# Side-chain preferences of an antibody Fv against a TfoX/Sxy family protein

A loop phenylalanine, surrounded by the heavy-chain loops of an antibody Fv, marks the binding site on the target, a bacterial TfoX/Sxy family protein. The structures and binding effects described here are computed, and however plausible, none has been measured.

Target sequence: MTEDEVLIERIRPLLEGRAGFSEKKMFGGVCFLINGNMCLGTWKGSLIVRLGKDKHEETLARPHTQPANITGRVMKGWALVEPAGLESERDLKTWVGEAATFAESLPPK

Starting Fv: VH: QVQLVQSGAEVKKPGASVKVSCKAFGYNITVSPLHWVRQAPGQGLEWVGWILFLEDWRRYAQKFQGRVTMTRDTSISTAYMELSRLRSDDTAVYYCARESTRIGGDPLDYWGQGTMVTVSS VL: DIQMTQSPSSVSASVGDRVTIACQASQSIRNYLNWYQQRPGKAPQLLIYKASSLESGVPSRFSGSGSGTDFTLTINSLQPEDFATYYCQQDYGSPLTFGGGTKLEIK

In silico complex, binder last:
């Protein structure tokens, strides 16, 4: 299994029971969606998460966290969590839960 | 079957713009990034950028920043690449290419037939 | 930018020969390396992804190997239809970058 496949299998059980759950393959990994909005995904062994612009600075202050820039610019409201920040199931569950809560707050697509 | 069909050849003068289309068949264009790659005559391949329709995300190679715009029309499953302020060294075949839908890689698994853009005085 | 250096730039070989093409990255790209075949006048076609995985429908005479910075495409028992230009490409970093190509001429 690739590092992304391992991470995907850890994430899916934490989200699949939520209303509006779906997943799509992107960027060599998987993007998980809630009500058609991107929630979080895998990025070459790392986690890309959407916690929103209001929490952007707070999110980036957390350990093992970097600004996401897959568009070539800092993507306000998105963060990239390195593998070291995902080692514990508790930490992963926290990231996933926060991202799901944010995605659930968005208008459905 | 997955297929990408591009618009026909274009001849342009320096300073003009060109807009190349890429129509997708056999898959959902909204959930896979679509890439543009060019090839000058007798030369290698050069990545121009990608667009992801779902979140309307784009990324352009730095050398094209400010001159390229990638857009879409999901109602007809078509992507567009517009290149402005054309120069003679923009003469190339322009390809659209789909990012693979398999996990564990990011290869460009289906390519359009290419669109020749010639920029000459 | 991650530079991809491909060698040789061209090679002539006979049907039945074994041909090896090298690709080197300017920094580690782990195994995020793809190989494409481009026949004259045609679009590139994916041969190998993730350094060593064969794309569906590609003949088993093609193989890829390597990780980190050094990668190899091997064609065993060269066939007439293998006359083409071959490109490596990394998808580890952005921008995506290609090697300069290797033109394979069959004699």
């Amino acid at each position: 299994m690739t590092e992304d496949e391992v991470l995907i299998e850890r994430i899916r059980p934490l989200l699949e029971g939520r209303a509006g759950f779906s997943e799509k393959k992107m960027f060599g990994g998987v993007c998980f969606l809630i009500n058609g909005n991107m929630c979080l995904g895998t990025w070459k062994g790392s986690l890309i998460v959407r916690l929103g612009k209001d929490k952007h600075e707070e999110t980036l202050a957390r350990p093992h966290t970097q600004p996401a820039n897959i568009t070539g610019r800092v993507m306000k409201g998105w963060a990239l969590v390195e593998p070291a920040g995902l080692e514990s199931e508790r930490d992963l569950k926290t990231w996933v839960g926060e991202a799901a809560t944010f995605a659930e707050s968005l208008p459905p697509k | 079957q997955v297929q990408l069909v591009q618009s026909g050849a274009e001849v342009k003068k320096p300073g003009a713009s060109v807009k190349v289309s890429c129509k997708a068949f056999g898959y959902n264009i909204t959930v896979s990034p679509l890439h543009w790659v060019r090839q000058a005559p007798g030369q290698g391949l050069e990545w121009v950028g990608w667009i992801l329709f779902l979140e309307d995300w784009r990324r352009y190679a730095q050398k094209f920043q400010g001159r390229v715009t990638m857009t879409r029309d999901t109602s007809i499953s078509t992507a567009y690449m517009e290149l402005s302020r054309l120069r003679s060294d923009d003469t190339a075949v322009y390809y659209c290419a789909r990012e693979s839908t398999r996990i564990g890689g990011d290869p460009l698994d289906y390519w359009g037939q290419g669109t020749m853009v010639t920029v000459s005085s | 930018d991650i530079q991809m250096t491909q060698s040789p730039s061209s090679v002539s070989a006979s049907v039945g020969d074994r041909v090896t093409i090298a690709c080197q990255a300017s920094q580690s790209i782990r195994n995020y390396l793809n190989w494409y075949q481009q026949r004259p006048g045609k679009a590139p076609q994916l041969l190998i992804y993730k350094a060593s995985s064969l794309e569906s429908g590609v003949p088993s005479r093609f193989s890829g190997s390597g990780s980190g910075t050094d990668f190899t495409l091997t064609i065993n028992s060269l066939q007439p239809e293998d006359f083409a230009t071959y490109y490596c490409q990394q998808d580890y970093g952005s921008p995506l970058t290609f090697g300069g190509g290797t033109k394979l001429e069959i004699k």

Numbering is sequential along each chain. Binder residues carry the prefix VH or VL, and unprefixed residues, including that phenylalanine, Phe27, belong to the target. Each design modifies the running best, initially the starting Fv, and is compared with it.

## 1. VH Asp106

Isoleucine goes in place of VH Asp106, a CDR-H3 residue that lies against Phe27, hydrogen-bonds to the Gly28 backbone and forms a salt bridge with Lys44. With this mutation, predicted binding is far stronger, and the design becomes the running best.

Isoleucine keeps only the Phe27 contact. Burying a carboxylate beside an aromatic ring probably costs more than its polar bonds repay.

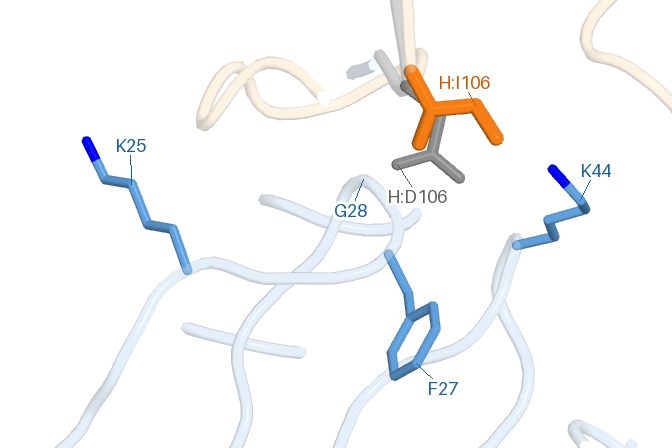
Isoleucine (orange) in place of VH Asp106 (gray), with target Lys25, Phe27, Gly28 and Lys44 in blue. Each close-up shows one of several predicted models, with close polar atoms joined by dashes; some don't hold up in repeat predictions, and the text doesn't count them.

## 2. VH Asn28 and VH Ile106

Glycine stands in place of VH Asn28, which makes no lasting target contact from CDR-H1, and aspartate in place of VH Ile106, beside Phe27. The predicted outlook for binding is strongly negative.

The bonds to Gly28 and Lys44 return, while the glycine makes no stable contact. Since design 1 isolates the reverse exchange, the aspartate is the likely cause.

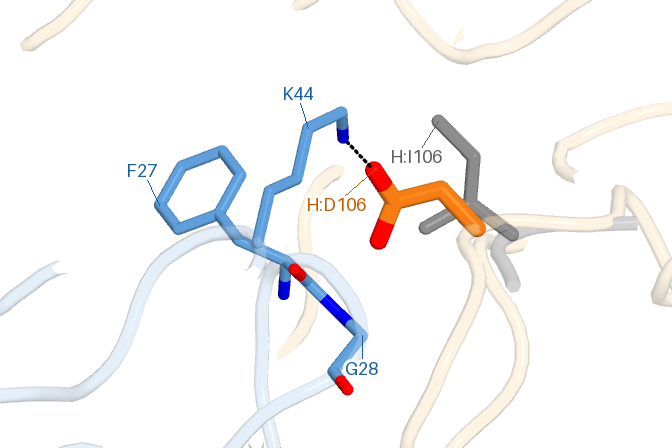
Aspartate in place of VH Ile106, with Phe27, Gly28 and Lys44.

## 3. VH Ile103 and VL Tyr32

This design puts phenylalanine in place of VH Ile103, which rests on Ile8, Lys25 and Gly29, and aspartate in place of VL Tyr32, which grazes Glu3 and Lys44 from CDR-L1. The computed call is a large loss.

The phenylalanine meets Ile8 and Val30, the aspartate is disengaged, and VL Arg30 loses its salt bridge to Glu3. A poorly fitting ring or repulsion near Glu3 could be responsible.

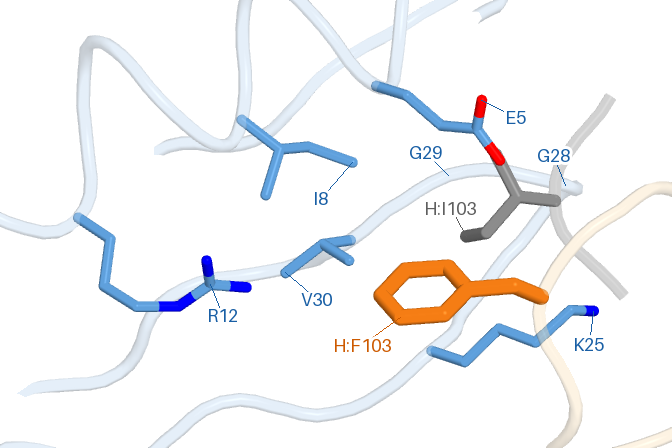
Phenylalanine in place of VH Ile103, with Ile8, Lys25, Gly29 and Val30.

## 4. VH Arg102 and VH Ile103

In CDR-H3, serine goes in place of VH Arg102, which skims Gly28, and tyrosine in place of VH Ile103, against Ile8, Lys25 and Gly29. If both are introduced, binding is expected to weaken.

Tyrosine keeps those neighbours and adds Glu5 and Val30, so the contacts do not explain the loss. With design 3, this suggests that aromatic bulk suits the position poorly, although neither design isolates it.

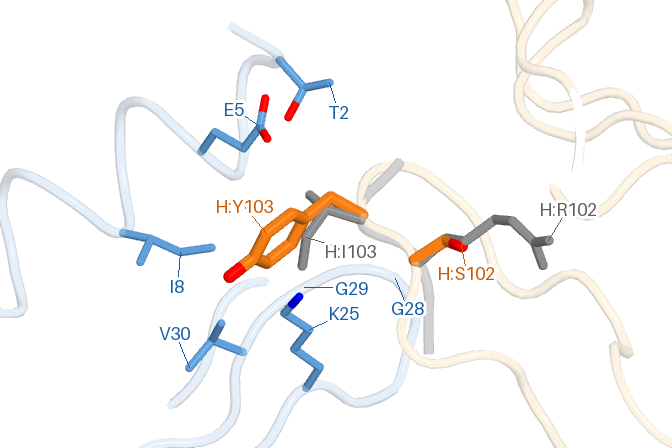
Serine and tyrosine in place of VH Arg102 and VH Ile103, with Glu5, Ile8, Lys25 and Gly28.

## 5. VH Glu55 and VL Arg30

Alanine stands in place of VH Glu55, a CDR-H2 residue touching Met38 and paired with Lys109, and methionine in place of VL Arg30, the partner of Glu3. With these mutations, modelled binding is weaker than for the running best.

The salt bridges disappear, and alanine scarcely reaches Met38. Lost charge pairing or lost packing may account for the decline.

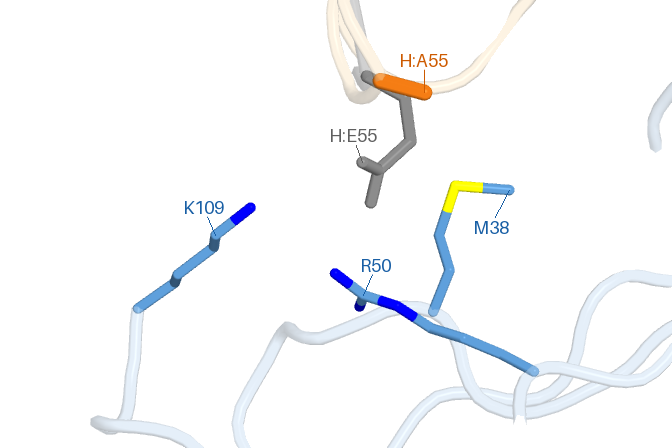
Alanine in place of VH Glu55, with Met38, Arg50 and Lys109.

## 6. VH Gly104 and VH Gly105

Leucine goes in place of VH Gly104, whose backbone hydrogen-bonds to that of Gly28, and proline in place of VH Gly105, which brushes the same residue. The computed outlook is markedly unfavorable.

The hydrogen bond is lost, and VH Ile103 leaves Ile8 and Gly29. This stretch of CDR-H3 probably needs the small size or backbone freedom of glycine.

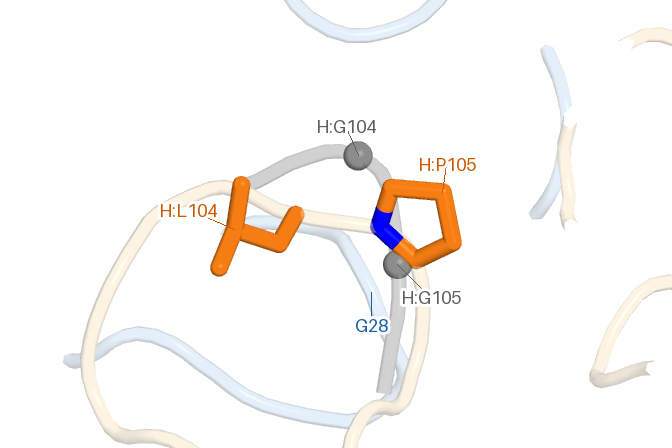
Leucine and proline in place of VH Gly104 and VH Gly105 near Gly28, with the old binder superposed on the new pose.

## 7. VH Leu52 and VL Ser94

This design carries methionine in place of VH Leu52, which contacts Phe27 from CDR-H2, and tyrosine in place of VL Ser94, an unengaged CDR-L3 residue. The prediction is a gain in binding, and both mutations carry forward.

Methionine spans Met26, Phe27 and Met38, while tyrosine lightly meets Phe27, Trp43 and Ile70. Either may help by covering more nonpolar surface.

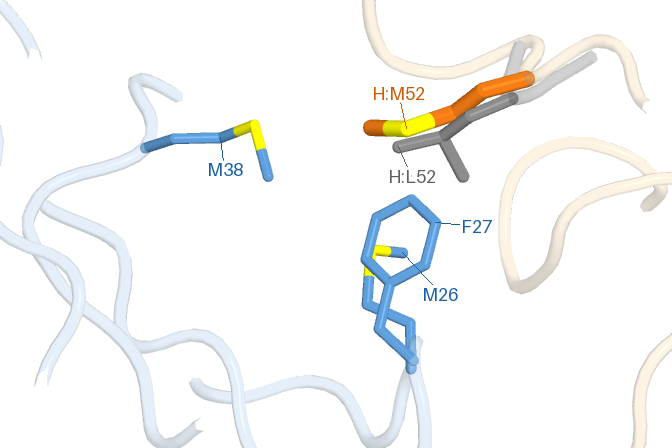
Methionine in place of VH Leu52, with Met26, Phe27 and Met38.

## 8. VH Val31 and VH Arg102

Aspartate goes in place of VH Val31, which grazes Lys25 and Met26 from CDR-H1, and histidine in place of VH Arg102, at the fringe of Gly28 and Gly29. Once these are introduced, predicted binding improves, giving a new running best.

The aspartate forms a salt bridge with Lys24, whereas histidine only skims Gly28. Both mutations reduce net positive charge near Lys24 and Lys25, so either could contribute.

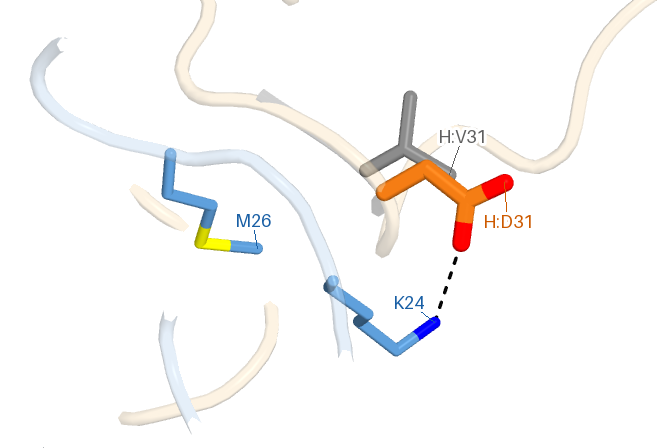
Aspartate in place of VH Val31, with Lys24 and Met26.

## 9. VH Glu55 and VL Tyr94

Methionine stands in place of VH Glu55, which touches Met38 and now pairs with Arg50 and Lys109, and phenylalanine in place of VL Tyr94, now against Trp43. With this pair, predicted binding is about the same, and the running best is retained.

Methionine lies against Met38 and Trp78, and phenylalanine keeps Trp43. Nonpolar packing may offset the lost salt bridges, something the short alanine of design 5 cannot offer.

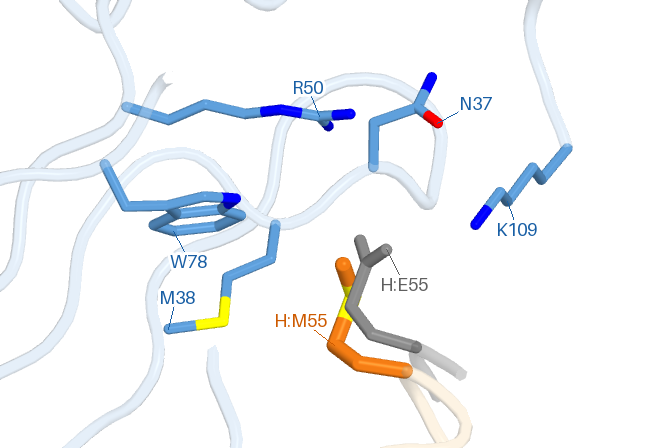
Methionine in place of VH Glu55, with Met38, Arg50, Trp78 and Lys109.

## 10. VH Ser32 and VH Arg59

Valine goes in place of VH Ser32, which brushes Met26, and asparagine in place of VH Arg59, which hydrogen-bonds to the Asn69 and Ile70 backbone and lies along Ile70 and Thr71. The modelled outlook is neutral, and neither is kept.

Valine remains peripheral. Asparagine preserves the Ile70 hydrogen bond and the Thr71 contact, which may suffice at this edge of CDR-H2.

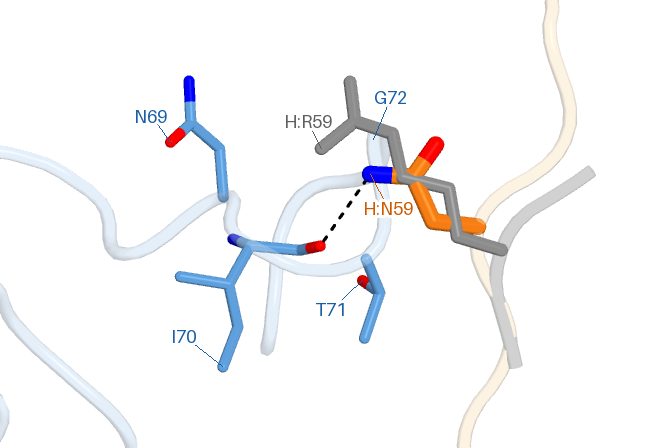
Asparagine in place of VH Arg59, with Asn69, Ile70 and Thr71.

## 11. VH Thr101 and VL Tyr32

This design has tyrosine in place of VH Thr101, which contacts Lys25, and glutamine in place of VL Tyr32, which rests on Lys44. The computed call is essentially no change, so the running best stands.

The new tyrosine maintains the Lys25 contact, while glutamine has no stable partner. The ring against Lys44 appears dispensable, unless the mutations offset each other.

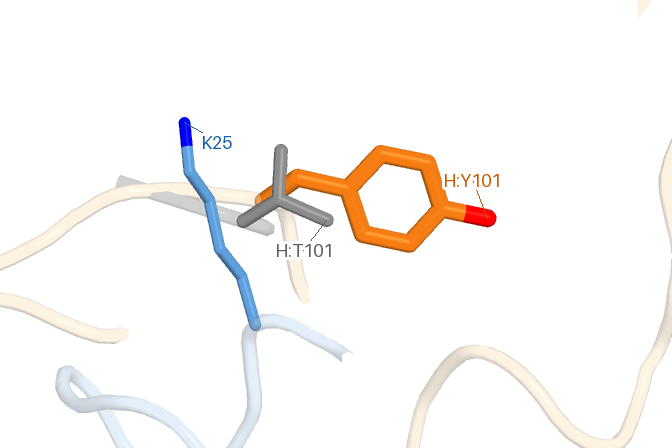
Tyrosine in place of VH Thr101, with Lys25.

## 12. VH Arg59 and VL Tyr94

Lysine goes in place of VH Arg59, the hydrogen-bond donor to Asn69 and Ile70, and threonine in place of VL Tyr94, the neighbour of Trp43. If both are made, binding is predicted to weaken.

Lysine touches Thr71 without the backbone bonds, and threonine falls short of Trp43. Either loss could matter, since designs 9 and 10 each preserve both kinds of interaction.

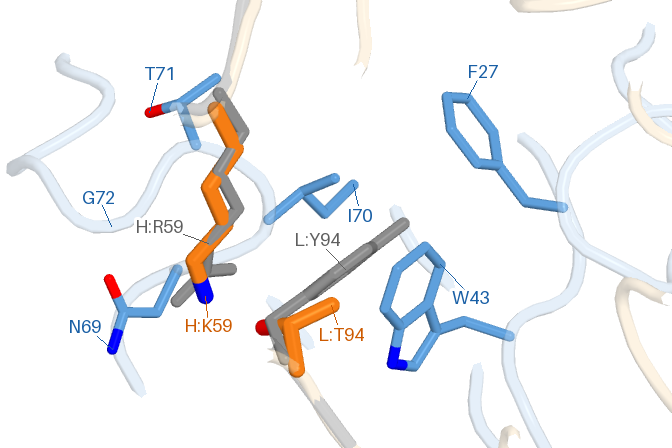
Lysine and threonine in place of VH Arg59 and VL Tyr94, with Trp43, Asn69, Ile70 and Thr71.

## 13. VH Thr101 and VH Gly105

Glutamate stands in place of VH Thr101, against Lys25, and leucine in place of VH Gly105, which skims Gly28. With these mutations, computed binding is weaker than for the running best.

Local contacts change little, although VL Tyr94 leaves Trp43. Glutamate gains no salt bridge with Lys25, so an unpaired charge or a constrained loop may be the cause.

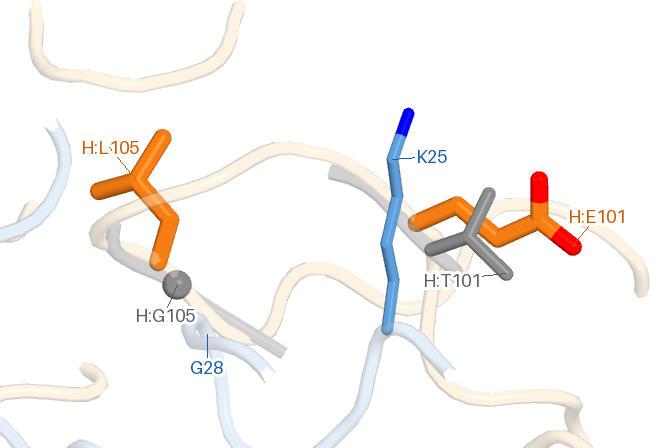
Glutamate and leucine in place of VH Thr101 and VH Gly105, with Lys25 and Gly28.

## 14. VH Met52

Isoleucine goes in place of VH Met52, which contacts Met26, Phe27 and Met38. The predicted outlook is neutral, and methionine stays.

Isoleucine touches only Phe27, so the longer reach seems unnecessary. This hints, without proving, that VL Tyr94 contributes to the gain in design 7.

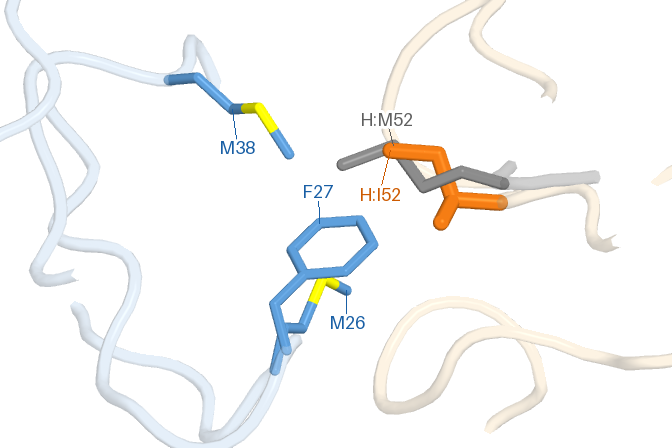
Isoleucine in place of VH Met52, with Met26, Phe27 and Met38.

## 15. VH Thr30

Aspartate stands in place of VH Thr30, a CDR-H1 residue at the margin of Lys24 and Met26. The modelled call is no appreciable change, and the mutation is not kept.

Unlike VH Asp31, this aspartate forms no salt bridge with Lys24. Mere proximity to a lysine apparently adds little.

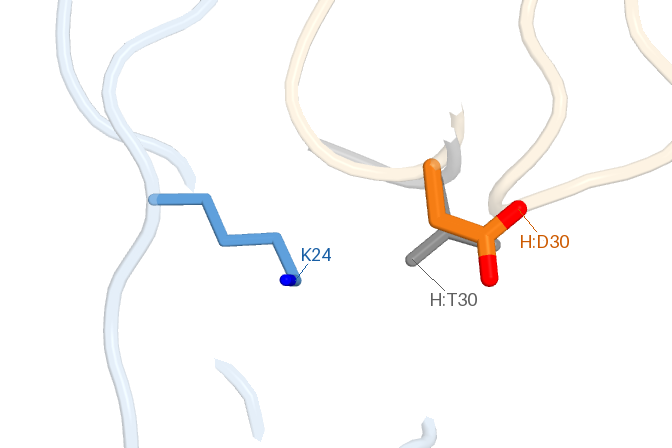
Aspartate in place of VH Thr30, with Lys24.

## What the target asks of a binder

Design 8 is the best overall and is predicted to bind far more strongly than the starting Fv. Its new residues are VH Asp31, VH Met52, VH His102, VH Ile106 and VL Tyr94.

Final sequence: VH: QVQLVQSGAEVKKPGASVKVSCKAFGYNITDSPLHWVRQAPGQGLEWVGWIMFLEDWRRYAQKFQGRVTMTRDTSISTAYMELSRLRSDDTAVYYCARESTHIGGIPLDYWGQGTMVTVSS VL: DIQMTQSPSSVSASVGDRVTIACQASQSIRNYLNWYQQRPGKAPQLLIYKASSLESGVPSRFSGSGSGTDFTLTINSLQPEDFATYYCQQDYGYPLTFGGGTKLEIK

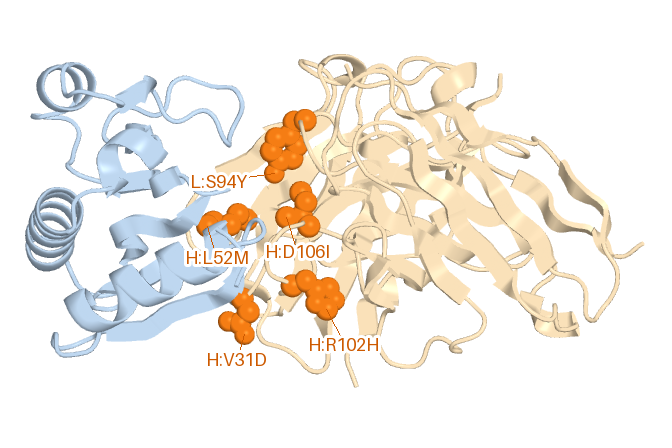
The final complex, with the target pale blue, the binder pale orange and side chains that differ from the start as orange spheres.

The predictions favor a nonpolar enclosure for Phe27, formed by VH Pro33, VH Trp50, VH Trp57, methionine or isoleucine at VH 52 and, on the clearest evidence, VH Ile106. Alongside it, they favor a branched aliphatic residue at VH 103 and glycines at VH 104 and VH 105, where the CDR-H3 backbone meets Gly28.

At the rim, where the evidence comes from paired mutations, they favor an aromatic ring at VL 94 against Trp43, arginine or asparagine at VH 59 bonding to the Ile70 backbone, and a side chain at VH 55 long enough to reach Met38. Charges appear useful where they pair directly, as VH Asp31 does with Lys24 and VL Arg30 with Glu3. The predictions argue against added bulk at VH 103 to 105 and, most directly, against aspartate at VH 106 beside Phe27, even when it makes a salt bridge.